# Shaping a minibinder for a DUF1330 protein

The target is a DUF1330 domain-containing protein from Actinomycetes.

Target sequence: MTAPAYVLVRSDDLQLTPELGEYVRSVDASLTAYGAEILVQNLPARVLEGSWGGFVTLLRFADPASAERWYDSPEYRAVRHLRQQSSTPTAIIVEGVAPGHISADLADIFGLR

Starting minibinder sequence: GKLTEEEKPLRKNILKNYKTLEKLFKDFKKKGSMTKKERLHIEDLMAFLARYSEIFSERTGDSSLEKEILKTIKEVKKAIGN

The predicted pose of the binder on its target:
């Protein structure tokens, strides 16, 4: 089984422009085409420690390649600029873990057992 | 306190978008009309502001900003026919 991948978008200084409205109403086609699941969409973070100033969107894909294909896809590129111009964005892909992963598994990698 | 400090970015963003709504409403009152695109923009702003000011009130325990925004939203809806 391959690990899932996550796309995290932090949207600083988010402005509700007409373009952002168009993006929100049109982006689902690209997400569906590449198997994305929306877990969080443009919600403020509750900071437990440190600092965080932006809104959070979190997407899940079956694997990193799917997330990469979606981000650079013709379908997403057709609307991507509408989001990018409505905030100061940071977007990253992060590889998830296999099902059943526990924190102690990392201890084996670091030789802490 | 600490919750107020941690909610400053949300408050700042709400106020920024609230000023945009106020400007659009002022322009509407001056022109007497709006396009479909302008109506959608105002409606999106009202929905955003209602939701996020409610979140801010819940997190801080202070509903004064939410109440002001909802009052303005009610005034805008009356004026534009919603």
């Amino acid at each position: 089984m391959t690990a899932p991948a996550y796309v995290l978008v932090r949207s600083d200084d988010l402005q509700l422009t007409p373009e952002l409205g168009e993006y929100v109403r049109s982006v689902d086609a690209s997400l569906t085409a590449y198997g994305a699941e929306i877990l969080v969409q443009n919600l403020p973070a509750r900071v437990l420690e440190g600092s965080w100033g932006g809104f959070v969107t979190l997407l899940r894909f079956a694997d990193p390649a799917s997330a990469e294909r979606w981000y650079d896809s013709p379908e997403y590129r057709a609307v991507r600029h509408l989001r990018q111009q409505s905030s100061t964005p940071t977007a990253i892909i992060v590889e998830g873990v296999a099902p059943g992963h526990i924190s102690a598994d990392l201890a084996d990698i670091f030789g802490l057992r | 306190g600490k919750l107020t400090e941690e909610e400053k970015p949300l408050r700042k963003n709400i106020l920024k978008n609230y000023k945009t709504l106020e400007k659009l409403f002022k322009d509407f009152k001056k022109k007497g009309s709006m396009t479909k695109k302008e109506r959608l923009h105002i409606e999106d702003l009202m929905a955003f502001l209602a939701r996020y000011s409610e979140i801010f009130s819940e997190r801080t325990g202070d509903s004064s900003l939410e109440k002001e925004i909802l009052k303005t939203i009610k005034e805008v809806k009356k004026a534009i026919g919603n």

Both the structures and the binding outcomes are computer predictions, not measurements.

## 1. What do N13V and L40Q do to the starting binder?

Predicted affinity is about the same, so the starting design remains the incumbent, the best so far. In the binder's first helix, Val13 gives up asparagine's hydrogen bond to the backbone of target Leu14 and rests against target Asp13, Leu14 and Phe55. In the second helix, Gln40 meets target Arg25 more fully than leucine does. The gains and losses may cancel.

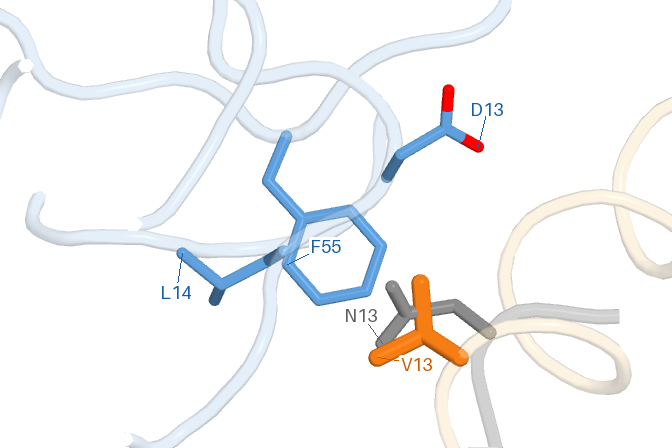
N13V, with the old side chain in gray, the new one in orange, and target Asp13, Leu14 and Phe55 in blue. Throughout, dashed lines are the polar contacts of just the one model drawn; the description keeps to bonds found in a majority of the models.

## 2. How do H41F and F48Y fare?

The pair is computed to be unfavorable. Binder Phe41 lies along target Leu16, Thr17 and Pro18 but cannot make histidine's hydrogen bond to the Leu16 backbone. Binder Tyr48 keeps the same partners as phenylalanine, while binder Asn17 loses hydrogen bonds to target Leu14 and Gln15. The missing polar contacts plausibly outweigh the added packing.

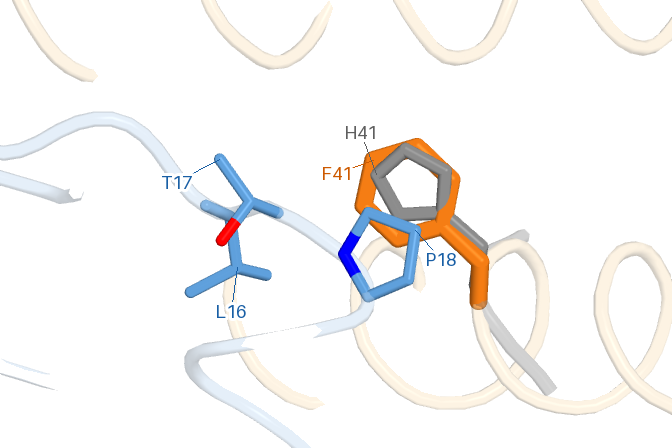
H41F beside target Leu16, Thr17 and Pro18.

## 3. What follows from N13F and F48W?

Predicted affinity is higher, and both changes enter the incumbent. Binder Phe13 trades the hydrogen bond to target Leu14 for nonpolar contact with target Leu14 and Leu16, still touching Phe55. Binder Trp48 keeps target Leu16 and shifts from Phe55 to Leu20 and Gly21. Together the rings appear to bury a hydrophobic patch around Leu16, though neither can be credited alone.

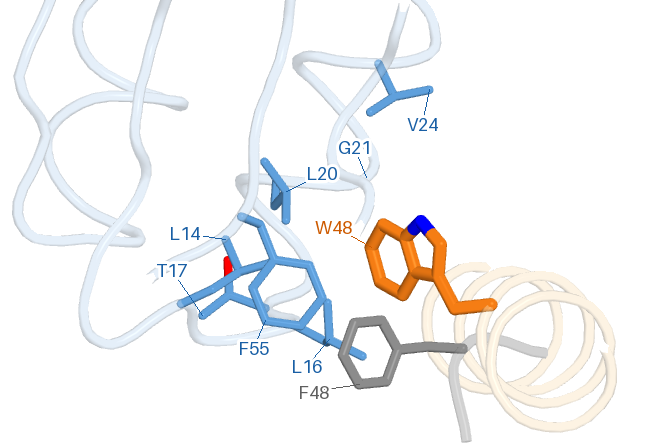
F48W among target Leu16, Leu20, Gly21 and Phe55.

## 4. Where do W48L, R59W and E66Q lead?

They lead to lower predicted affinity and are dropped. Binder Leu48 still touches target Leu16 but falls short of Leu20 and Gly21. Binder Trp59 covers target Pro44, Ala45 and Arg46, without arginine's hydrogen bond to the Pro44 backbone. Position 66, in the binder's third helix, has no lasting target contact either way. The shorter reach at 48 is a likely cost.

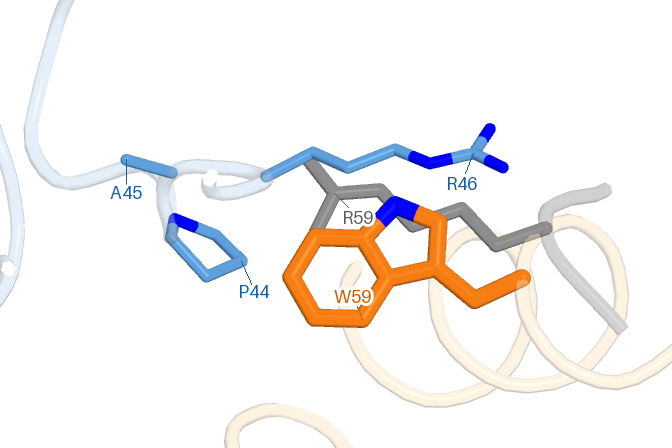
R59W next to target Pro44, Ala45 and Arg46.

## 5. What is the effect of N17Q and L45I?

This step is computed to be unfavorable. Binder Gln17 leans on target Leu16 as asparagine does, but binder Ile45 only grazes it, where leucine makes steady contact. Isoleucine branches closer to the backbone, so shape may matter here as much as hydrophobicity.

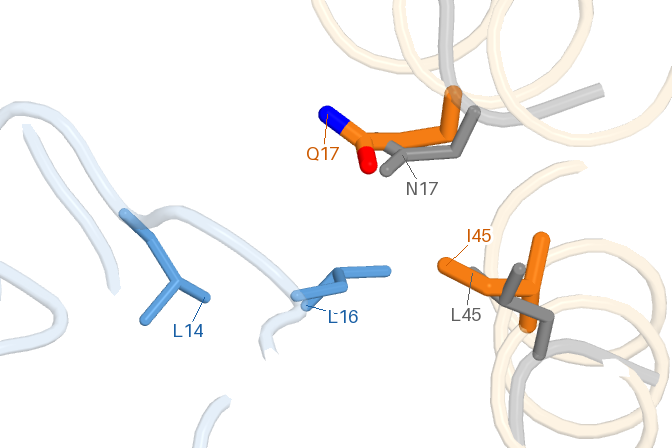
N17Q and L45I near target Leu14 and Leu16.

## 6. What happens with W48F and Y52T?

Predicted affinity is much lower. In the incumbent, Tyr52 spans target Leu16, Pro44 and Phe55 and hydrogen-bonds to the backbone of target Asn42, whereas the short threonine merely brushes Phe55. Binder Phe48 also lets go of target Leu20 and Gly21. Shrinking both side chains probably leaves the center of the interface underfilled.

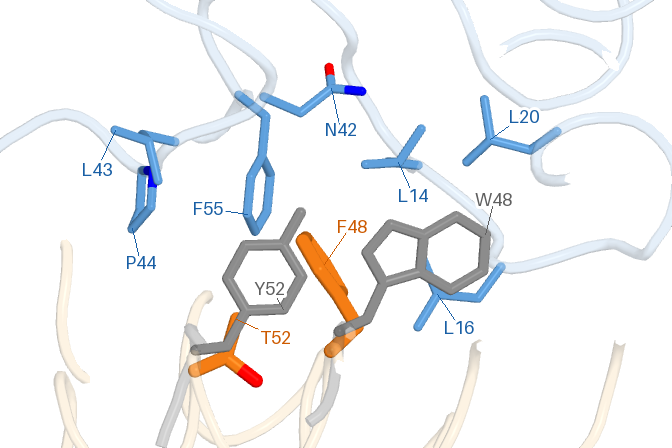
W48F and Y52T with target Leu16, Leu20, Asn42, Pro44 and Phe55.

## 7. How does the binder respond to N17V and R59Y?

The combination is computed to be unfavorable. Binder Tyr59 touches only target Arg46, losing arginine's packing and backbone hydrogen bond at target Pro44. Binder Val17 stays on target Leu16, but binder Leu45 slips off it, and binder Lys16 loses its hydrogen bond to target Gln15. Either change could be responsible.

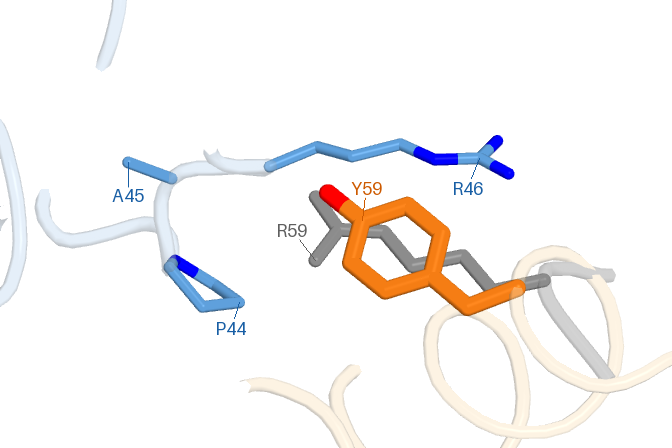
R59Y alongside target Pro44, Ala45 and Arg46.

## 8. What comes of E6S and R59F?

They are computed to be roughly neutral, and the incumbent stays. Binder Ser6 touches target Val47, as glutamate does. Binder Phe59 loses the hydrogen bond to target Pro44 but covers target Pro44, Ala45 and Arg46, and its backbone bonds to Arg46. It also removes a positive charge from beside that arginine, which may help offset the loss.

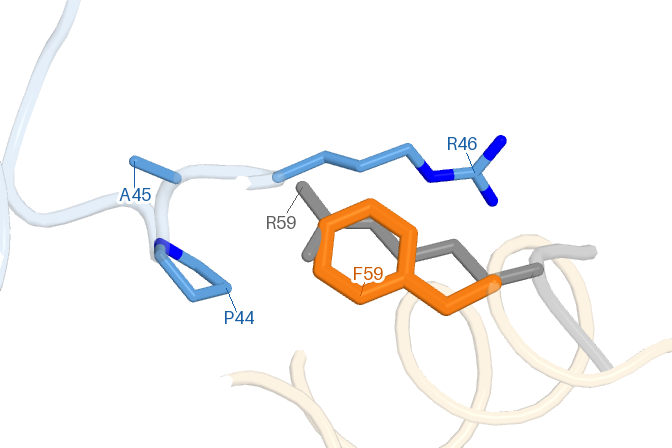
R59F beside target Pro44, Ala45 and Arg46.

## 9. What do E6W, K16Y and L40W bring?

They bring far lower predicted affinity. Binder Trp6 contacts target Arg46 instead of Val47, and binder Trp40 sits on target Arg25 as leucine does. Binder Tyr16 forfeits lysine's hydrogen bond to target Gln15 and finds no stable partner. That loss may contribute, but the contacts do not fully explain so large a drop.

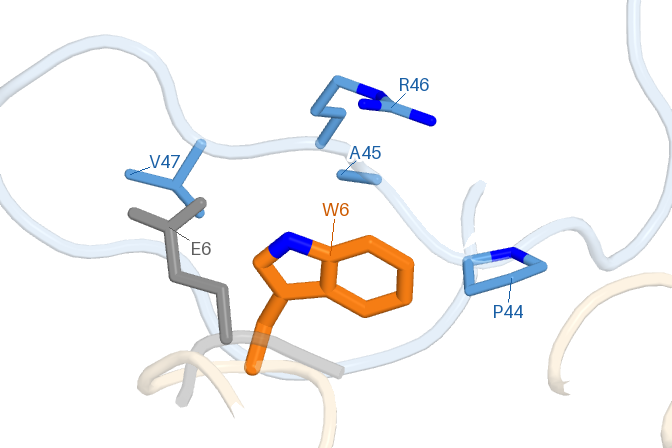
E6W near target Arg46 and Val47.

## 10. How do Y52F and I55Y compare with the incumbent?

Predicted affinity is lower. Lacking the hydroxyl, binder Phe52 makes no hydrogen bond to the backbone of target Asn42, and it also leaves target Pro44. Binder Tyr55 meets Pro44 as isoleucine does, while binder Arg59 loses its bond to that proline's backbone. The hydroxyl at 52 may anchor the ring, although this step does not isolate it.

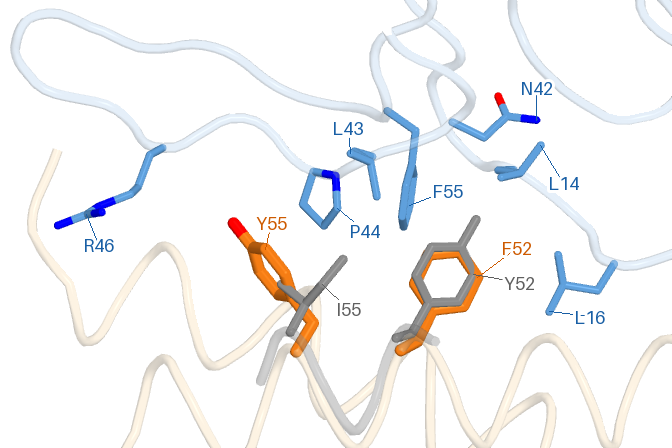
Y52F and I55Y with target Leu16, Asn42, Pro44 and Phe55.

## 11. What results from F13Q, L40I and W48F?

The trio is computed to be strongly unfavorable. Binder Gln13 hydrogen-bonds to the backbone of target Leu14 but no longer touches target Leu16, and neither do binder Asn17 and Tyr52. Binder Phe48 exchanges target Leu20 and Gly21 for Phe55, while binder Ile40 hardly reaches target Arg25. The new polar contacts seem a poor substitute for burying Leu16.

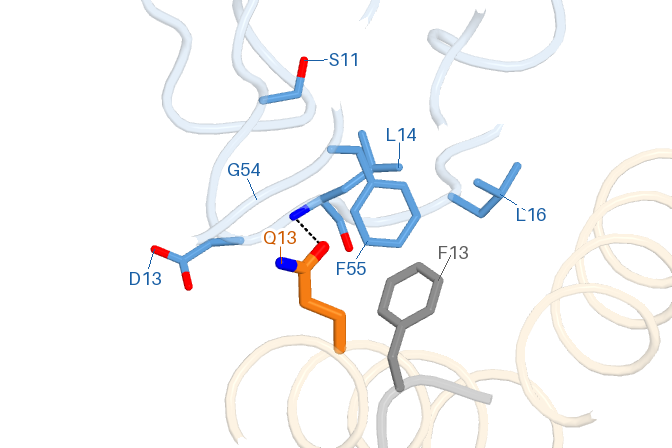
F13Q among target Asp13, Leu14, Leu16 and Phe55.

## 12. What about E6D, F13N and W48L?

Predicted affinity is again far lower. Binder Asp6 keeps glutamate's contact with target Val47. Binder Asn13 recovers its bond to the backbone of target Leu14 at the expense of packing against Leu14 and Leu16, and binder Leu48 misses target Leu20 and Gly21. Binder Tyr52 also parts from target Leu16 and Pro44, suggesting that the large rings support their neighbor's fit.

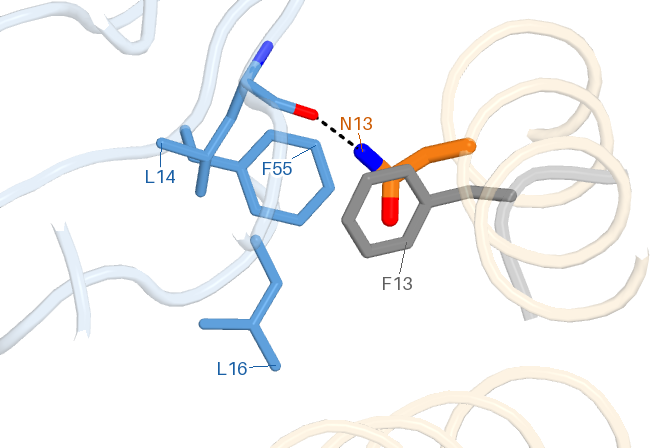
F13N with target Leu14, Leu16 and Phe55.

## 13. How do E6D and R59W act together?

They are computed to be favorable, and both join the incumbent. Binder Trp59 replaces an arginine that sits near the like-charged target Arg46. It gives up the hydrogen bond to target Pro44, but spreads over Pro44, Ala45 and Arg46 and bonds to Arg46 through its own backbone. Binder Asp6 swaps glutamate's packing against target Val47 for a bond to that residue's backbone, and both it and binder Glu7 form salt bridges with Arg46.

The target arginine thus appears better matched in charge. Each change also occurs in a rejected design, in step 4 or 12, where its companions may be to blame.

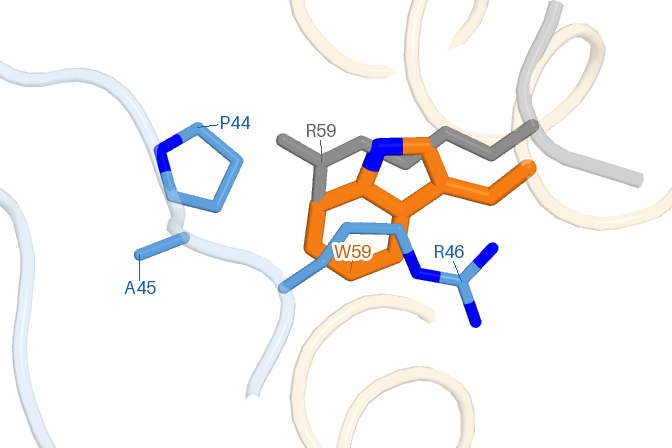
R59W with target Pro44, Ala45 and Arg46.

## 14. What do D6S, W48Q and I55N do?

They lower predicted affinity. Binder Ser6 keeps the bond to the backbone of target Val47, but both salt bridges to target Arg46 vanish. Binder Gln48 retains only target Leu16, and binder Asn55 just skims target Leu43 and Pro44, where isoleucine rests on the proline. Charge pairing and packing weaken together, so their shares cannot be separated.

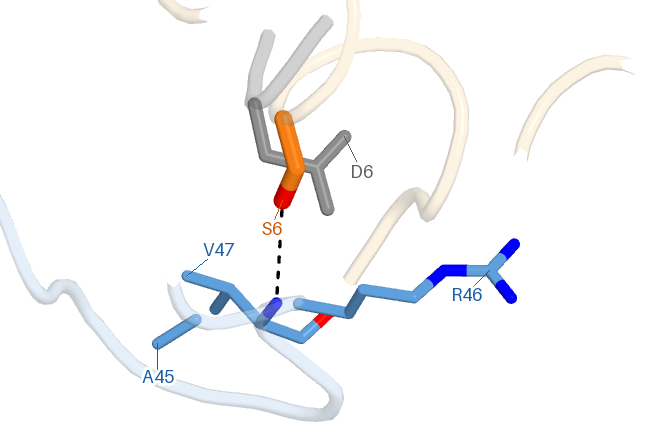
D6S next to target Ala45, Arg46 and Val47.

## 15. How do F13R and K37R turn out?

This pair is computed to be very unfavorable. Binder Arg37 preserves lysine's contact with target Pro18 and its salt bridge to target Glu19, so suspicion falls on position 13. Binder Arg13 bonds to the backbone of target Leu14 and touches target Asp13 and Phe55, but abandons Leu16, while binder Trp48 loses target Leu20. A charged side chain seems ill suited to this hydrophobic patch.

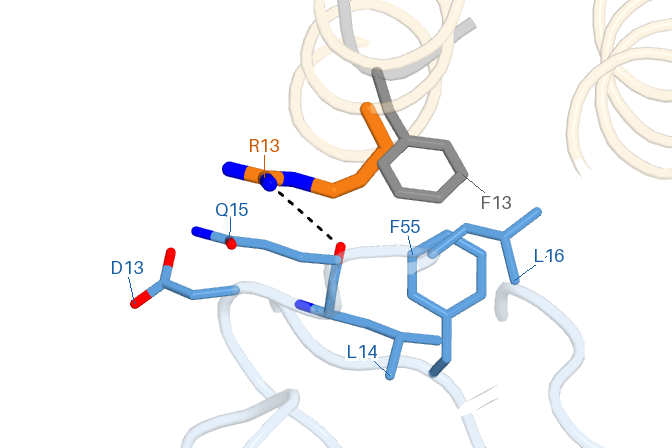
F13R among target Asp13, Leu14, Leu16 and Phe55.

## 16. What is the outcome of K8Q, P9N and H41Y?

Predicted affinity is higher, and all three changes carry forward. Binder Tyr41 keeps histidine's hydrogen bond to the backbone of target Leu16 and extends the packing from target Pro18 to Leu16 and Thr17. It thus offers the coverage of Phe41 in step 2 without sacrificing the bond. Binder Lys37 meanwhile disengages from target Pro18 and Glu19. Binder positions 8 and 9 make no persistent target contact before or after, though replacing a helical proline could help indirectly.

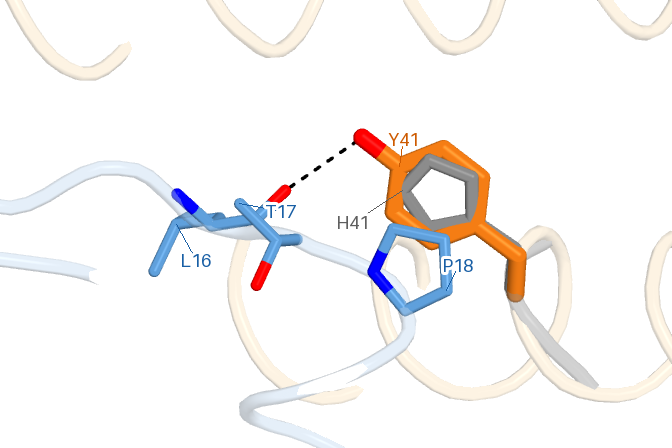
H41Y beside target Leu16, Thr17 and Pro18.

## 17. Where do L10G and R51A leave the design?

They leave it with lower predicted affinity. Binder Gly10 has no side chain to take leucine's place against target Pro44, and glycine also tends to loosen helices. Binder Ala51 loses only a glancing contact with target Leu43, which makes position 10 the likelier cause.

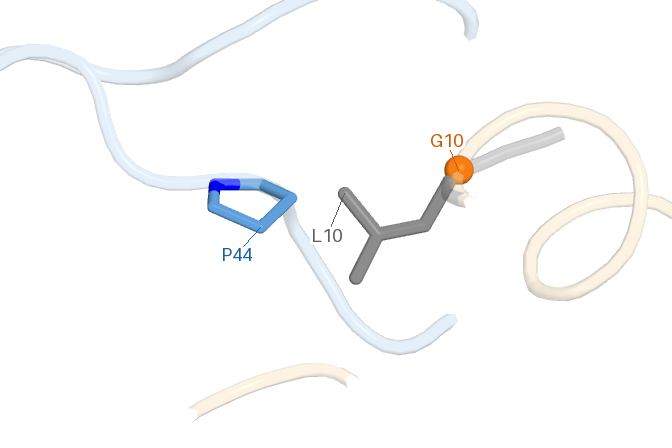
L10G near target Pro44.

## 18. What follows from E7Y, Y41L and R51W?

The set is computed to be strongly unfavorable. Binder Leu41 touches only target Pro18, losing tyrosine's wider packing and its bond to the backbone of target Leu16. Binder Tyr7 hydrogen-bonds to target Arg46, but the salt bridges from binder positions 6 and 7 both disappear. The fuller contact of binder Trp51 with target Leu43 apparently cannot compensate.

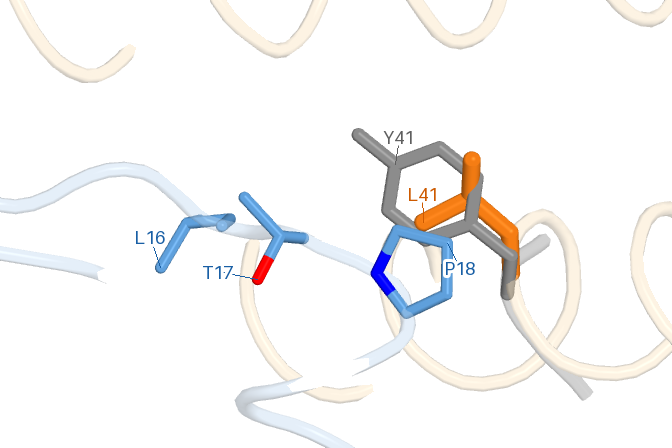
Y41L with target Leu16, Thr17 and Pro18.

## Which design comes out best?

The incumbent from step 16 is the best overall, with far higher predicted affinity than the start and a confidently modelled interface. It carries E6D, K8Q, P9N, N13F, H41Y, F48W and R59W.

Final sequence: GKLTEDEQNLRKFILKNYKTLEKLFKDFKKKGSMTKKERLYIEDLMAWLARYSEIFSEWTGDSSLEKEILKTIKEVKKAIGN

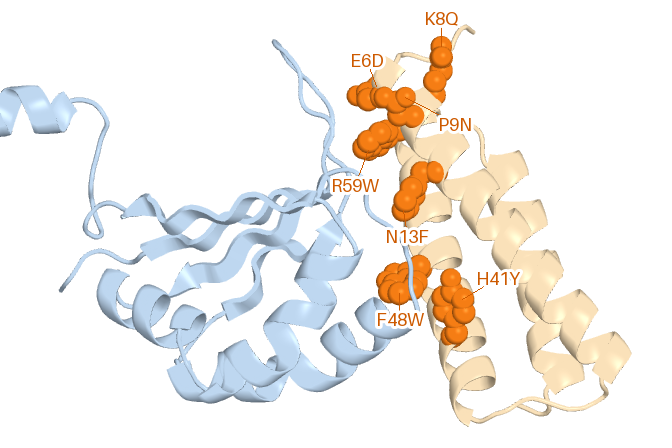
The final complex, with the target in pale blue, the binder in pale orange, and side chains that differ from the start as orange spheres.

## What does this target want from a binder?

The predictions favor a hydrophobic enclosure around target Leu16, built from binder Phe13, Leu45, Trp48 and Tyr52. At binder positions 41 and 52 they favor tyrosine, which both packs and hydrogen-bonds to the target backbone. Around target Pro44 and Arg46, they favor nonpolar cover from binder Leu10, Ile55 and Trp59, with acidic residues at binder positions 6 and 7. The best design also retains the hydrogen bond from binder Lys16 to target Gln15 and the salt bridge from binder Asp44, which is never varied, to target Arg25.

The predictions argue against polar or charged replacements for binder Phe13, anything smaller than tryptophan at 48, loss of hydrogen bonding at 41 or 52, glycine at 10, and removal of the acids facing target Arg46. Because every step combines changes, these preferences at single positions remain inferences.